# Shaping a nanobody against a PaaI family thioesterase

The target is a PaaI family thioesterase from Sphingomonadaceae: MRIQPNGKTTARVRIVPERKHSNLADNVHGGISLAFADIALFAAARTLGIAMGPRTVTVDLSMQFVGAGRLDEPLDAEVEIVRDTKHLVFLRGRLVQAPAEAGSDSPHIVASFSGMLKKGG

The starting binder is a nanobody of 114 residues: QVQLQESGGGLVQAGGSLRLSCAASGSNISNGYVGWYRQAPGKQREFVAISGRTLIKYAGSVKGRFTISRDNAKNTVYLQMNSLEPEDTAVYYCNVLLDLSLYWGQGTQVTVSA

This is the structural model for those sequences.
């Protein structure tokens, strides 16, 4: 997993979903997208310098599954901090991959999501 | 390397209950994201439930009827399925996302008769 800032309030978190240990070879399933988005909420907030305690938890994650994710290709979570308050962090983002069609400059949208972390301390 | 084995499937009448188990070996899965998926004949595999760090989420069609849980001492994930309907008939798969690696079980058949 690689993480980098993509602006003052945005970050990009990358994984490569692999087919190893999988009996299904066609695409990234919705539950995998949910797990990655949850990881990305924490990773982005930490990378962007949000002060969070060790008991910080996800209290909301809503996801819209837009398109099929491709295995063995990079999958990026583009995450934005919407608001950082004393007790809560509000975030939103997208899961994207490189364009599906050659010559397109539009990313392949796998999912959109919004999330909320409750600071643990 | 994580190996996953589902069990507990079978034939049940509508309104009945089943508890699926997913036993893991090779690595401790307590820090992983664990999930259940299902595939009915002629359909794509669909999300049923996920349990992660603090996240627990269900597909709308099973919310209130199914409960995902873990027994960390047994390195096992469960899916309690209550109020079963014929539309729940499918092969059920567990998976684990651990250390950026994704592992799947081979599946267990659940058949719900009217």
């Amino acid at each position: 997993m690689r993480i980098q800032p993509n602006g003052k309030t945005t970050a990009r978190v990358r994984i490569v979903p692999e087919r190893k240990h999988s009996n299904l070879a066609d695409n990234v399933h919705g539950g995998i997208s949910l797990a990655f988005a949850d990881i990305a909420l924490f990773a982005a907030a930490r990378t962007l310098g949000i002060a969070m305690g060790p008991r910080t938890v996800t209290v909301d994650l809503s996801m819209q599954f837009v398109g099929a994710g491709r295995l063995d290709e990079p999958l990026d979570a583009e995450v934005e901090i919407v608001r950082d308050t004393k007790h809560l962090v509000f975030l939103r983002g997208r899961l994207v991959q490189a364009p599906a069609e050659a010559g397109s400059d539009s990313p392949h949208i796998v999912a959109s999501f919004s999330g909320m972390l409750k600071k643990g301390g | 390397q994580v190996q996953l084995q589902e069990s507990g499937g079978g034939l049940v009448q509508a309104g009945g209950s089943l508890r699926l188990s997913c036993a893991a070996s090779g690595s401790n899965i307590s820090n992983g994201y664990v999930g259940w998926y299902r595939q009915a004949p002629g359909k794509q595999r669909e999300f049923v439930a996920i349990s992660g760090r603090t996240l627990i989420k269900y597909a709308g069609s099973v919310k209130g009827r199914f409960t995902i849980s873990r027994d960390n001492a047994k390195n096992t994930v469960y899916l309690q399925m209550n109020s079963l309907e014929p539309e729940d008939t499918a092969v059920y798969y567990c998976n684990v996302l651990l250390d950026l690696s994704l592992y799947w079980g081979q599946g267990t058949q659940v058949t719900v008769s009217a």

The site on the target centers on a helix running from G30 to F42, whose largely hydrophobic face is interrupted by the acidic D38. On one side lies the stretch from I15 to D26, which includes E18, K20 and H21. On the other is a strand carrying V57, T58 and L61.

All structures and binding outcomes here are computed predictions, with no experiment behind them. Residues are numbered sequentially along each chain, not by an antibody scheme. Each mutant is built on the best design so far, the incumbent, and compared with it.

## The binder's CDR loops

The first mutant combines Y33->F in CDR1 with L100->F in CDR3, and it is predicted to underperform the starting design. One substitution removes a hydroxyl, and the other replaces a branched side chain with a ring. Neither the starting design nor this mutant can be placed reliably on the target, so there are no contacts to explain the difference.

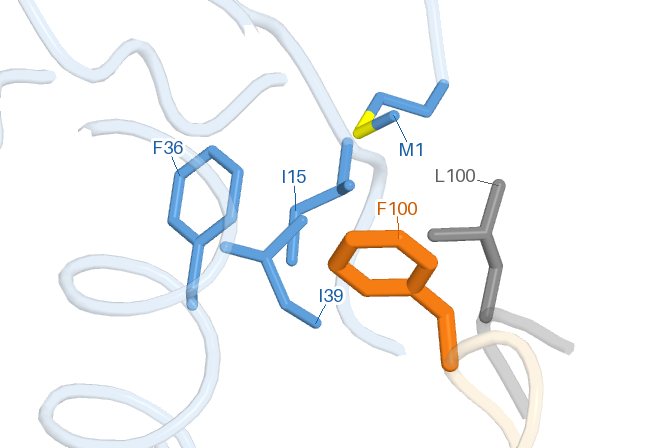
L100->F near target M1, I15, F36 and I39, with the old side chain in gray, the new one in orange and target residues in blue. Throughout, dashed lines are the polar contacts of just the one model drawn; the text follows the consensus of the predictions, so the two can differ.

Relative to the incumbent, the CDR3 mutant with L100->I, L102->A and Y103->F is predicted to bind worse. It moves a branch point, shortens a leucine and removes a hydroxyl. Lost hydrophobic surface could matter, but the binding mode remains unresolved and the three effects cannot be separated.

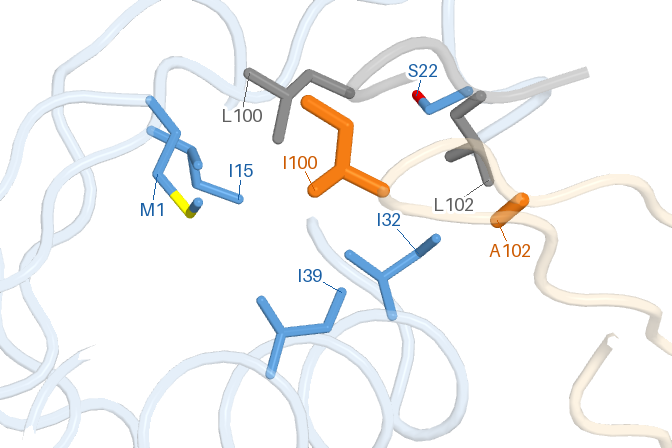
L102->A and L100->I with target M1, I15, S22, I32 and I39.

With D99->G in CDR3, predicted binding appears essentially unaffected. Glycine removes a negative charge and loosens the backbone, yet the binder still finds no definite position on the target. The starting design stays.

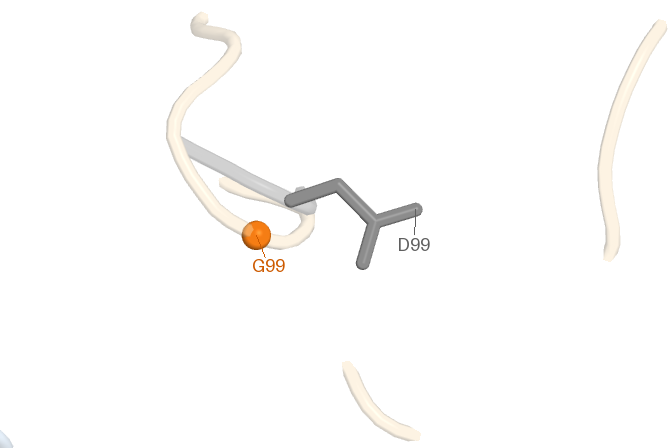
D99->G, with no target residue near enough to be drawn.

The mutant with Y33->G, L55->W and S101->R, set against the incumbent, is a weaker binder in the prediction. CDR1 loses a ring, CDR2 gains a large one and CDR3 gains a positive charge. Without a trustworthy complex, the cause stays open.

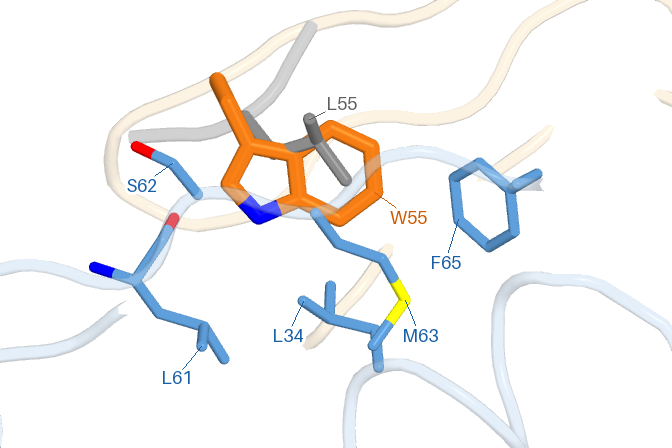
L55->W beside target L34, L61, S62, M63 and F65, with the old binder laid onto the new pose.

The binder bearing L100->A, S101->T and Y103->V is expected to stick better than the incumbent, and all three CDR3 substitutions are carried forward. There is now a pose to read. A100 grazes target M1 and V16, V103 brushes target H21, and T101 has no consistent partner. Such light contacts hardly explain the gain. Less bulk at positions 100 and 103 may let the loop approach the target, though no single substitution can take the credit.

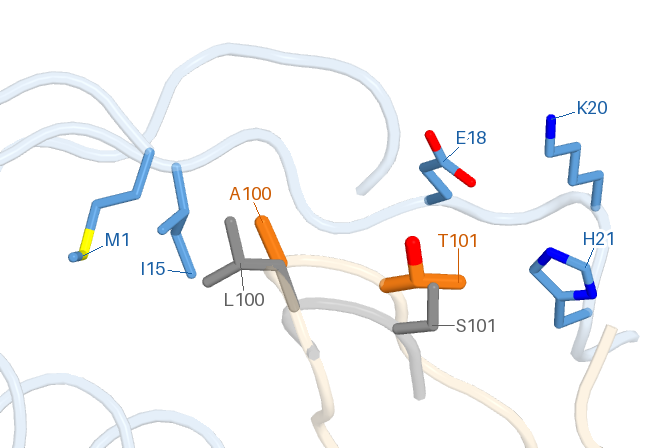
L100->A and S101->T with target M1, I15, E18, K20 and H21.

## Around the target helix

The pair K57->M in CDR2 and L97->F in CDR3 is predicted to outperform the incumbent, and both are kept. K57 makes a hydrogen bond to the backbone of target L61, whereas M57 lies against target L34 and L61. L97 only skims target A35, F36 and I39, while F97 settles against target I15, I32 and A35. Both new side chains plausibly suit these nonpolar surroundings, the methionine by flexing between leucines and the ring by filling more space.

The rest of the interface shifts too. Binder Q1 gains contact with target H21, binder I50 meets target L34, and binder A100 forms a main-chain hydrogen bond with target E18. Binder R45, F47 and L55 give up their packing against target H29, G31 and L34, respectively.

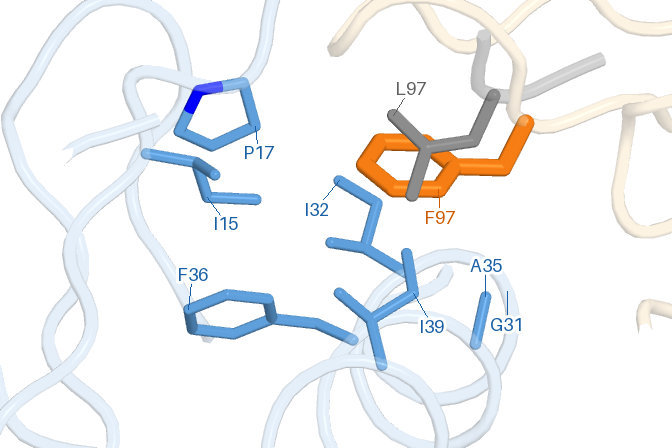
L97->F among target I15, P17, G31, I32, A35, F36 and I39.

Relative to this incumbent, the mutant with Y33->M, F97->L and V103->I is predicted to bind far worse, and it has no dependable pose. In the incumbent, Y33 covers target A35, D38 and I39 and hydrogen-bonds to that aspartate, which a methionine side chain cannot do. Leucine at 97 withdraws the ring from the helix, and isoleucine enlarges a side chain resting on target K20. The first two look the likelier causes, but neither is isolated.

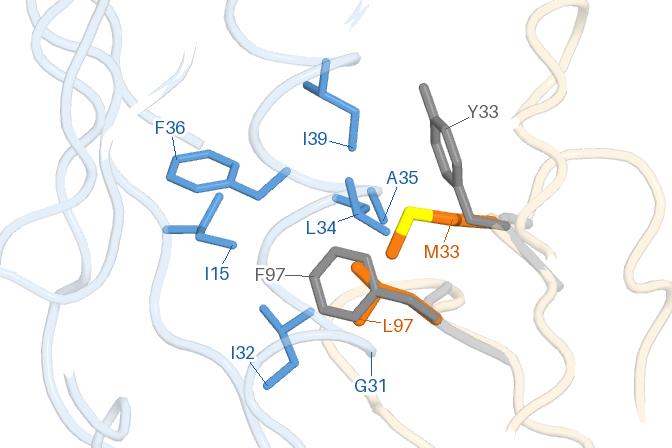
F97->L and Y33->M, laid onto the incumbent's pose, with target I15, I32, L34, A35 and I39.

With N95->R at the base of CDR3, predicted binding appears greatly diminished. N95 sits just within reach of target G31, where the absence of a side chain allows a close approach to the helix. A long, charged arginine probably has no room there, which would explain why the mutant cannot be placed with confidence.

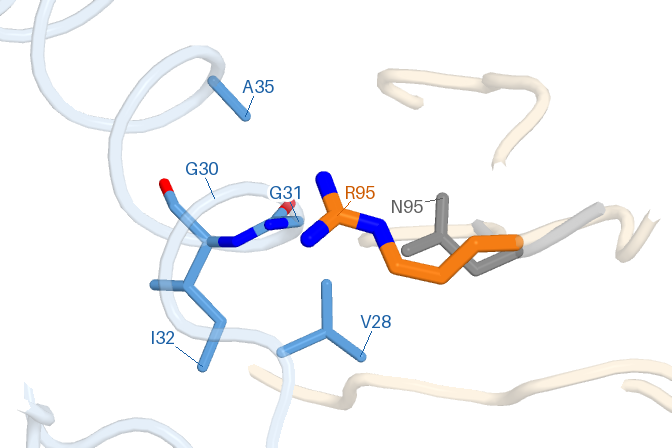
N95->R, laid onto the incumbent's pose, with target V28, G30, G31, I32 and A35.

## The flanks of the site

The CDR3 mutant with T101->S and L102->Y is modelled as a weaker binder than the incumbent. S101 still rests on target K20, and Y102 keeps the leucine's contact with target I32. However, the main-chain hydrogen bonds from position 102 to target E18 and K20 disappear, as does the one from binder A100 to target E18. Binder W104 picks up target L24, apparently too little to compensate. The larger ring or the loss of threonine's branch may pull the loop out of register even though its side chains stay in touch.

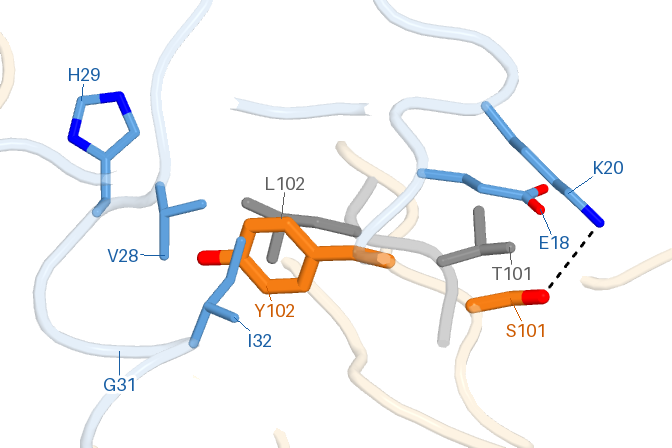
L102->Y and T101->S with target E18, K20, V28, H29, G31 and I32.

R53->E in CDR2 renders the binder less sticky in the prediction. The arginine lies against target F42, while the shorter glutamate finds no lasting contact and may be repelled by nearby target D38. The effect spreads: binder T54 loses its hydrogen bond to the backbone of target T58, and binder L102 loses its main-chain bonds to target E18 and K20.

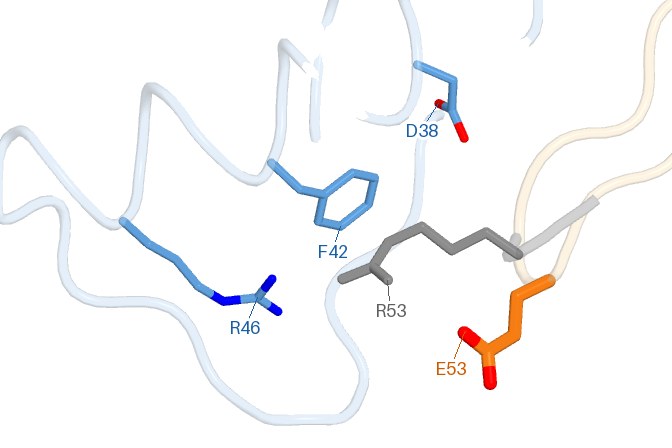
R53->E with target D38, F42 and R46.

The binder bearing L55->Y and V103->F is expected to stick far worse than the incumbent. Binder L55 fits against target D38 and L61 on one flank, and binder V103 against target K20 on the other. With rings at both positions, no clear pose survives. Crowding is a reasonable guess, although it could arise on either side.

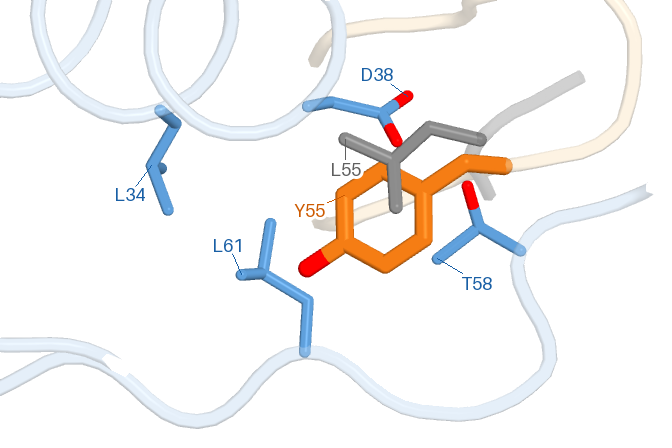
L55->Y with target L34, D38, T58 and L61.

The CDR3 pair L102->W and V103->Y is predicted to underperform the incumbent by a wide margin. In the incumbent, L102 pairs its backbone with target E18 and K20 and sets its side chain on target I32, while V103 leans on target K20. Adjacent large aromatics probably prevent so close a fit, and the mutant's placement becomes uncertain.

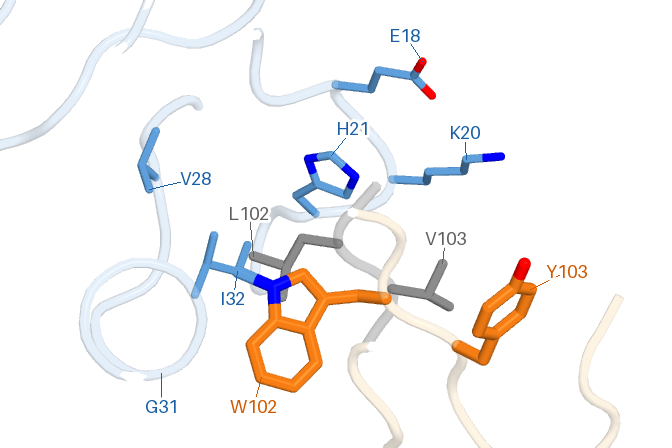
L102->W and V103->Y with target E18, K20, H21, V28, G31 and I32.

## Target D38 and its surroundings

Relative to the incumbent, T54->S in CDR2 is predicted to bind about the same. Serine keeps the contact with target V57 but lacks the hydrogen bond that threonine makes to the backbone of target T58. Neither that bond nor the methyl group seems decisive in this setting. With nothing gained, T54 stays.

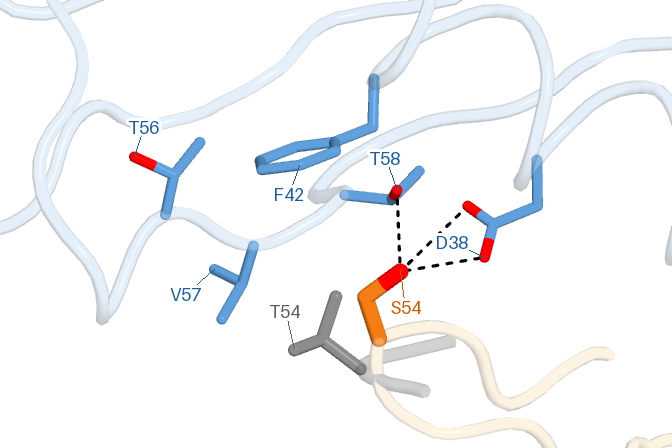
T54->S with target D38, F42, T56, V57 and T58.

With Y33->F and L102->W, computed binding appears sharply diminished, and the pose is no longer well defined. Phenylalanine keeps the ring at 33 but lacks the hydroxyl that can bond to target D38. Tryptophan adds bulk where binder L102 meets target I32 and pairs with the target backbone. Either substitution could account for the loss.

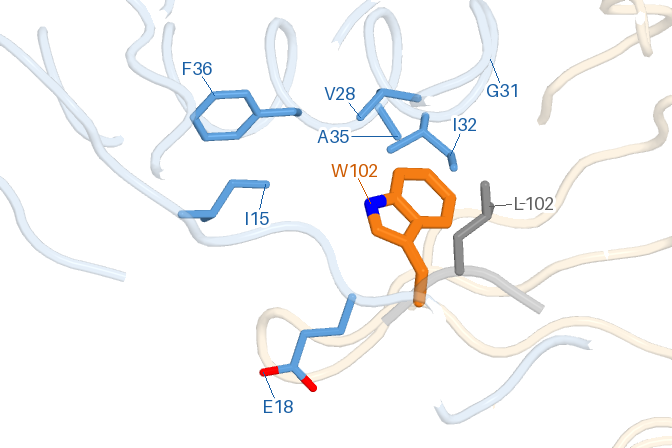
L102->W with target I15, E18, V28, G31, I32, A35 and F36.

The CDR2 mutant G52->S, set against the incumbent, is predicted to be a far stronger binder and replaces it. Like the glycine, S52 makes only glancing contact with target D38, so its own contacts do not explain the gain. The larger change is at binder T54, which now hydrogen-bonds to target D38, lies against target F42 and pairs main chain to main chain with target T58.

In exchange, binder T54 leaves target V57, binder R53 leaves target F42, and binder I50 leaves target L34. Serine allows fewer backbone conformations than glycine, and it may favor a turn that presents T54 more effectively.

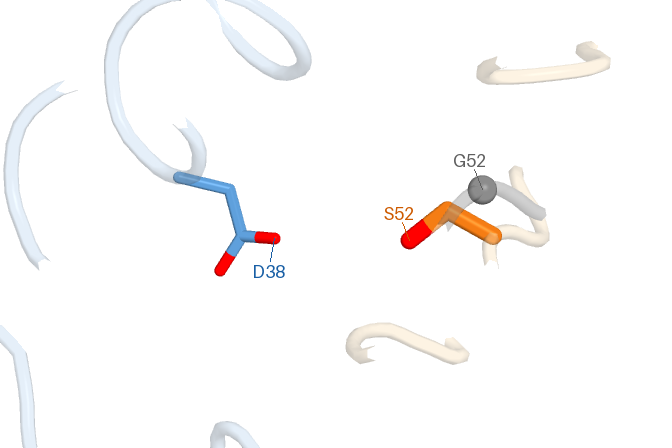
G52->S beside target D38.

## The hydrophobic face of the helix

Together, M57->K and F97->L render the binder far less sticky in the prediction, with no reliable pose. These reversions put a charge where M57 meets target L34 and remove the ring that spans target I15, I32, A35 and I39. The result agrees with the earlier gain from the opposite pair, but it again leaves their shares unresolved.

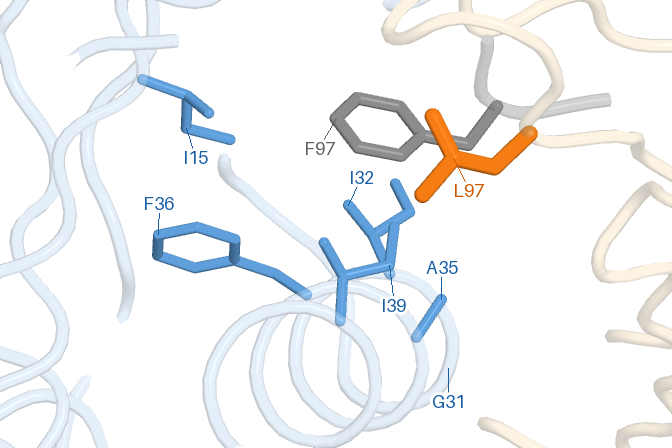
F97->L with target I15, G31, I32, A35, F36 and I39.

The binder bearing M57->W and V103->Y is expected to stick far worse than the incumbent. Binder M57 rests on target L34, and binder V103 now rests on target H21. The mutant cannot be seated convincingly, which suggests that at least one of these positions has trouble accepting a large, rigid ring.

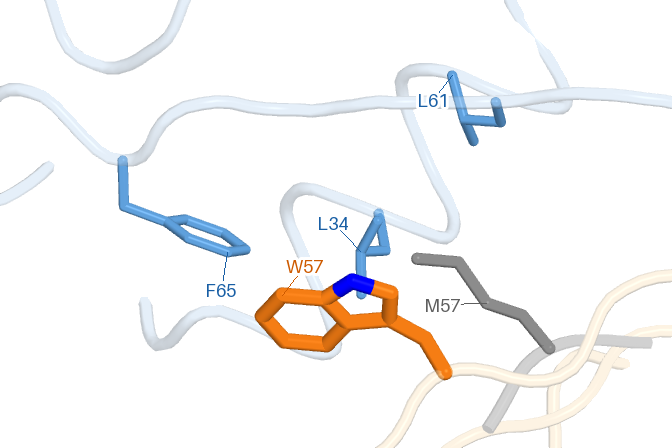
M57->W with target L34, L61 and F65.

The pair Y33->N and F97->Y is predicted to underperform the incumbent severely, leaving its position on the target undetermined. Asparagine is probably too short to reproduce the tyrosine's coverage of target A35 and I39 along with its bond to target D38. Tyrosine at 97 brings a hydroxyl into a nonpolar patch, where it may find no partner. Either or both could be responsible.

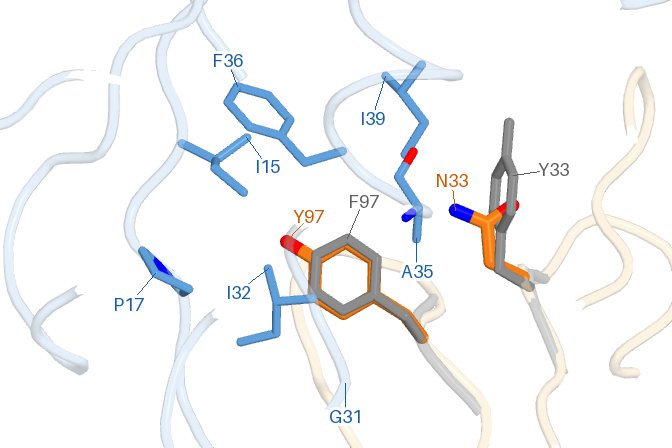
F97->Y and Y33->N, laid onto the incumbent's pose, with target I15, P17, I32, A35, F36 and I39.

## The whole interface

The best design carries G52->S, K57->M, L97->F, L100->A, S101->T and Y103->V. It has a confidently modelled interface and is predicted to bind far better than the start.

Its sequence is: QVQLQESGGGLVQAGGSLRLSCAASGSNISNGYVGWYRQAPGKQREFVAISSRTLIMYAGSVKGRFTISRDNAKNTVYLQMNSLEPEDTAVYYCNVFLDATLVWGQGTQVTVSA

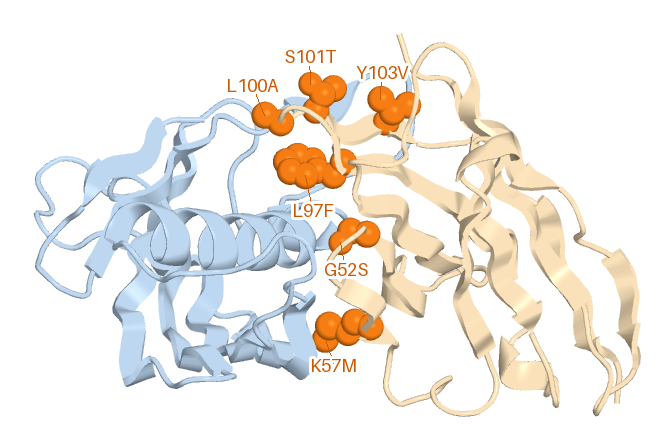
The final complex, with the target in pale blue, the binder in pale orange and side chains that differ from the start as orange spheres.

The predictions favor a binder that covers the target helix with nonpolar side chains while satisfying its aspartate. Binder F97 spans target I15, I32, A35 and I39, binder M57 and F47 cover target L34, and binder I50 meets target A35. Binder Y33 and T54 both hydrogen-bond to target D38. Serine at binder position 52, the only gain traced to a single substitution, seems to help by shaping CDR2.

In CDR3, they favor modest side chains that let the backbones meet. Binder A100 and L102 pair with the target main chain at E18, and L102 also at K20, while binder T101 and V103 rest on target K20 and H21. The unchanged framework contributes as well. Binder R45 forms a salt bridge with target D26, binder W104 hydrogen-bonds to the same residue, and both join binder Y93 around target L24. Binder Y37 covers target G30 and G31.

On the binder, the predictions argue directly against arginine at 95 and glutamate at 53. With less certainty, because these substitutions come in combinations, they also discourage replacing Y33 or F97, returning lysine to 57, and putting aromatic rings at 55, 57, 102 or 103, where leucine, methionine, leucine and valine are favored, respectively.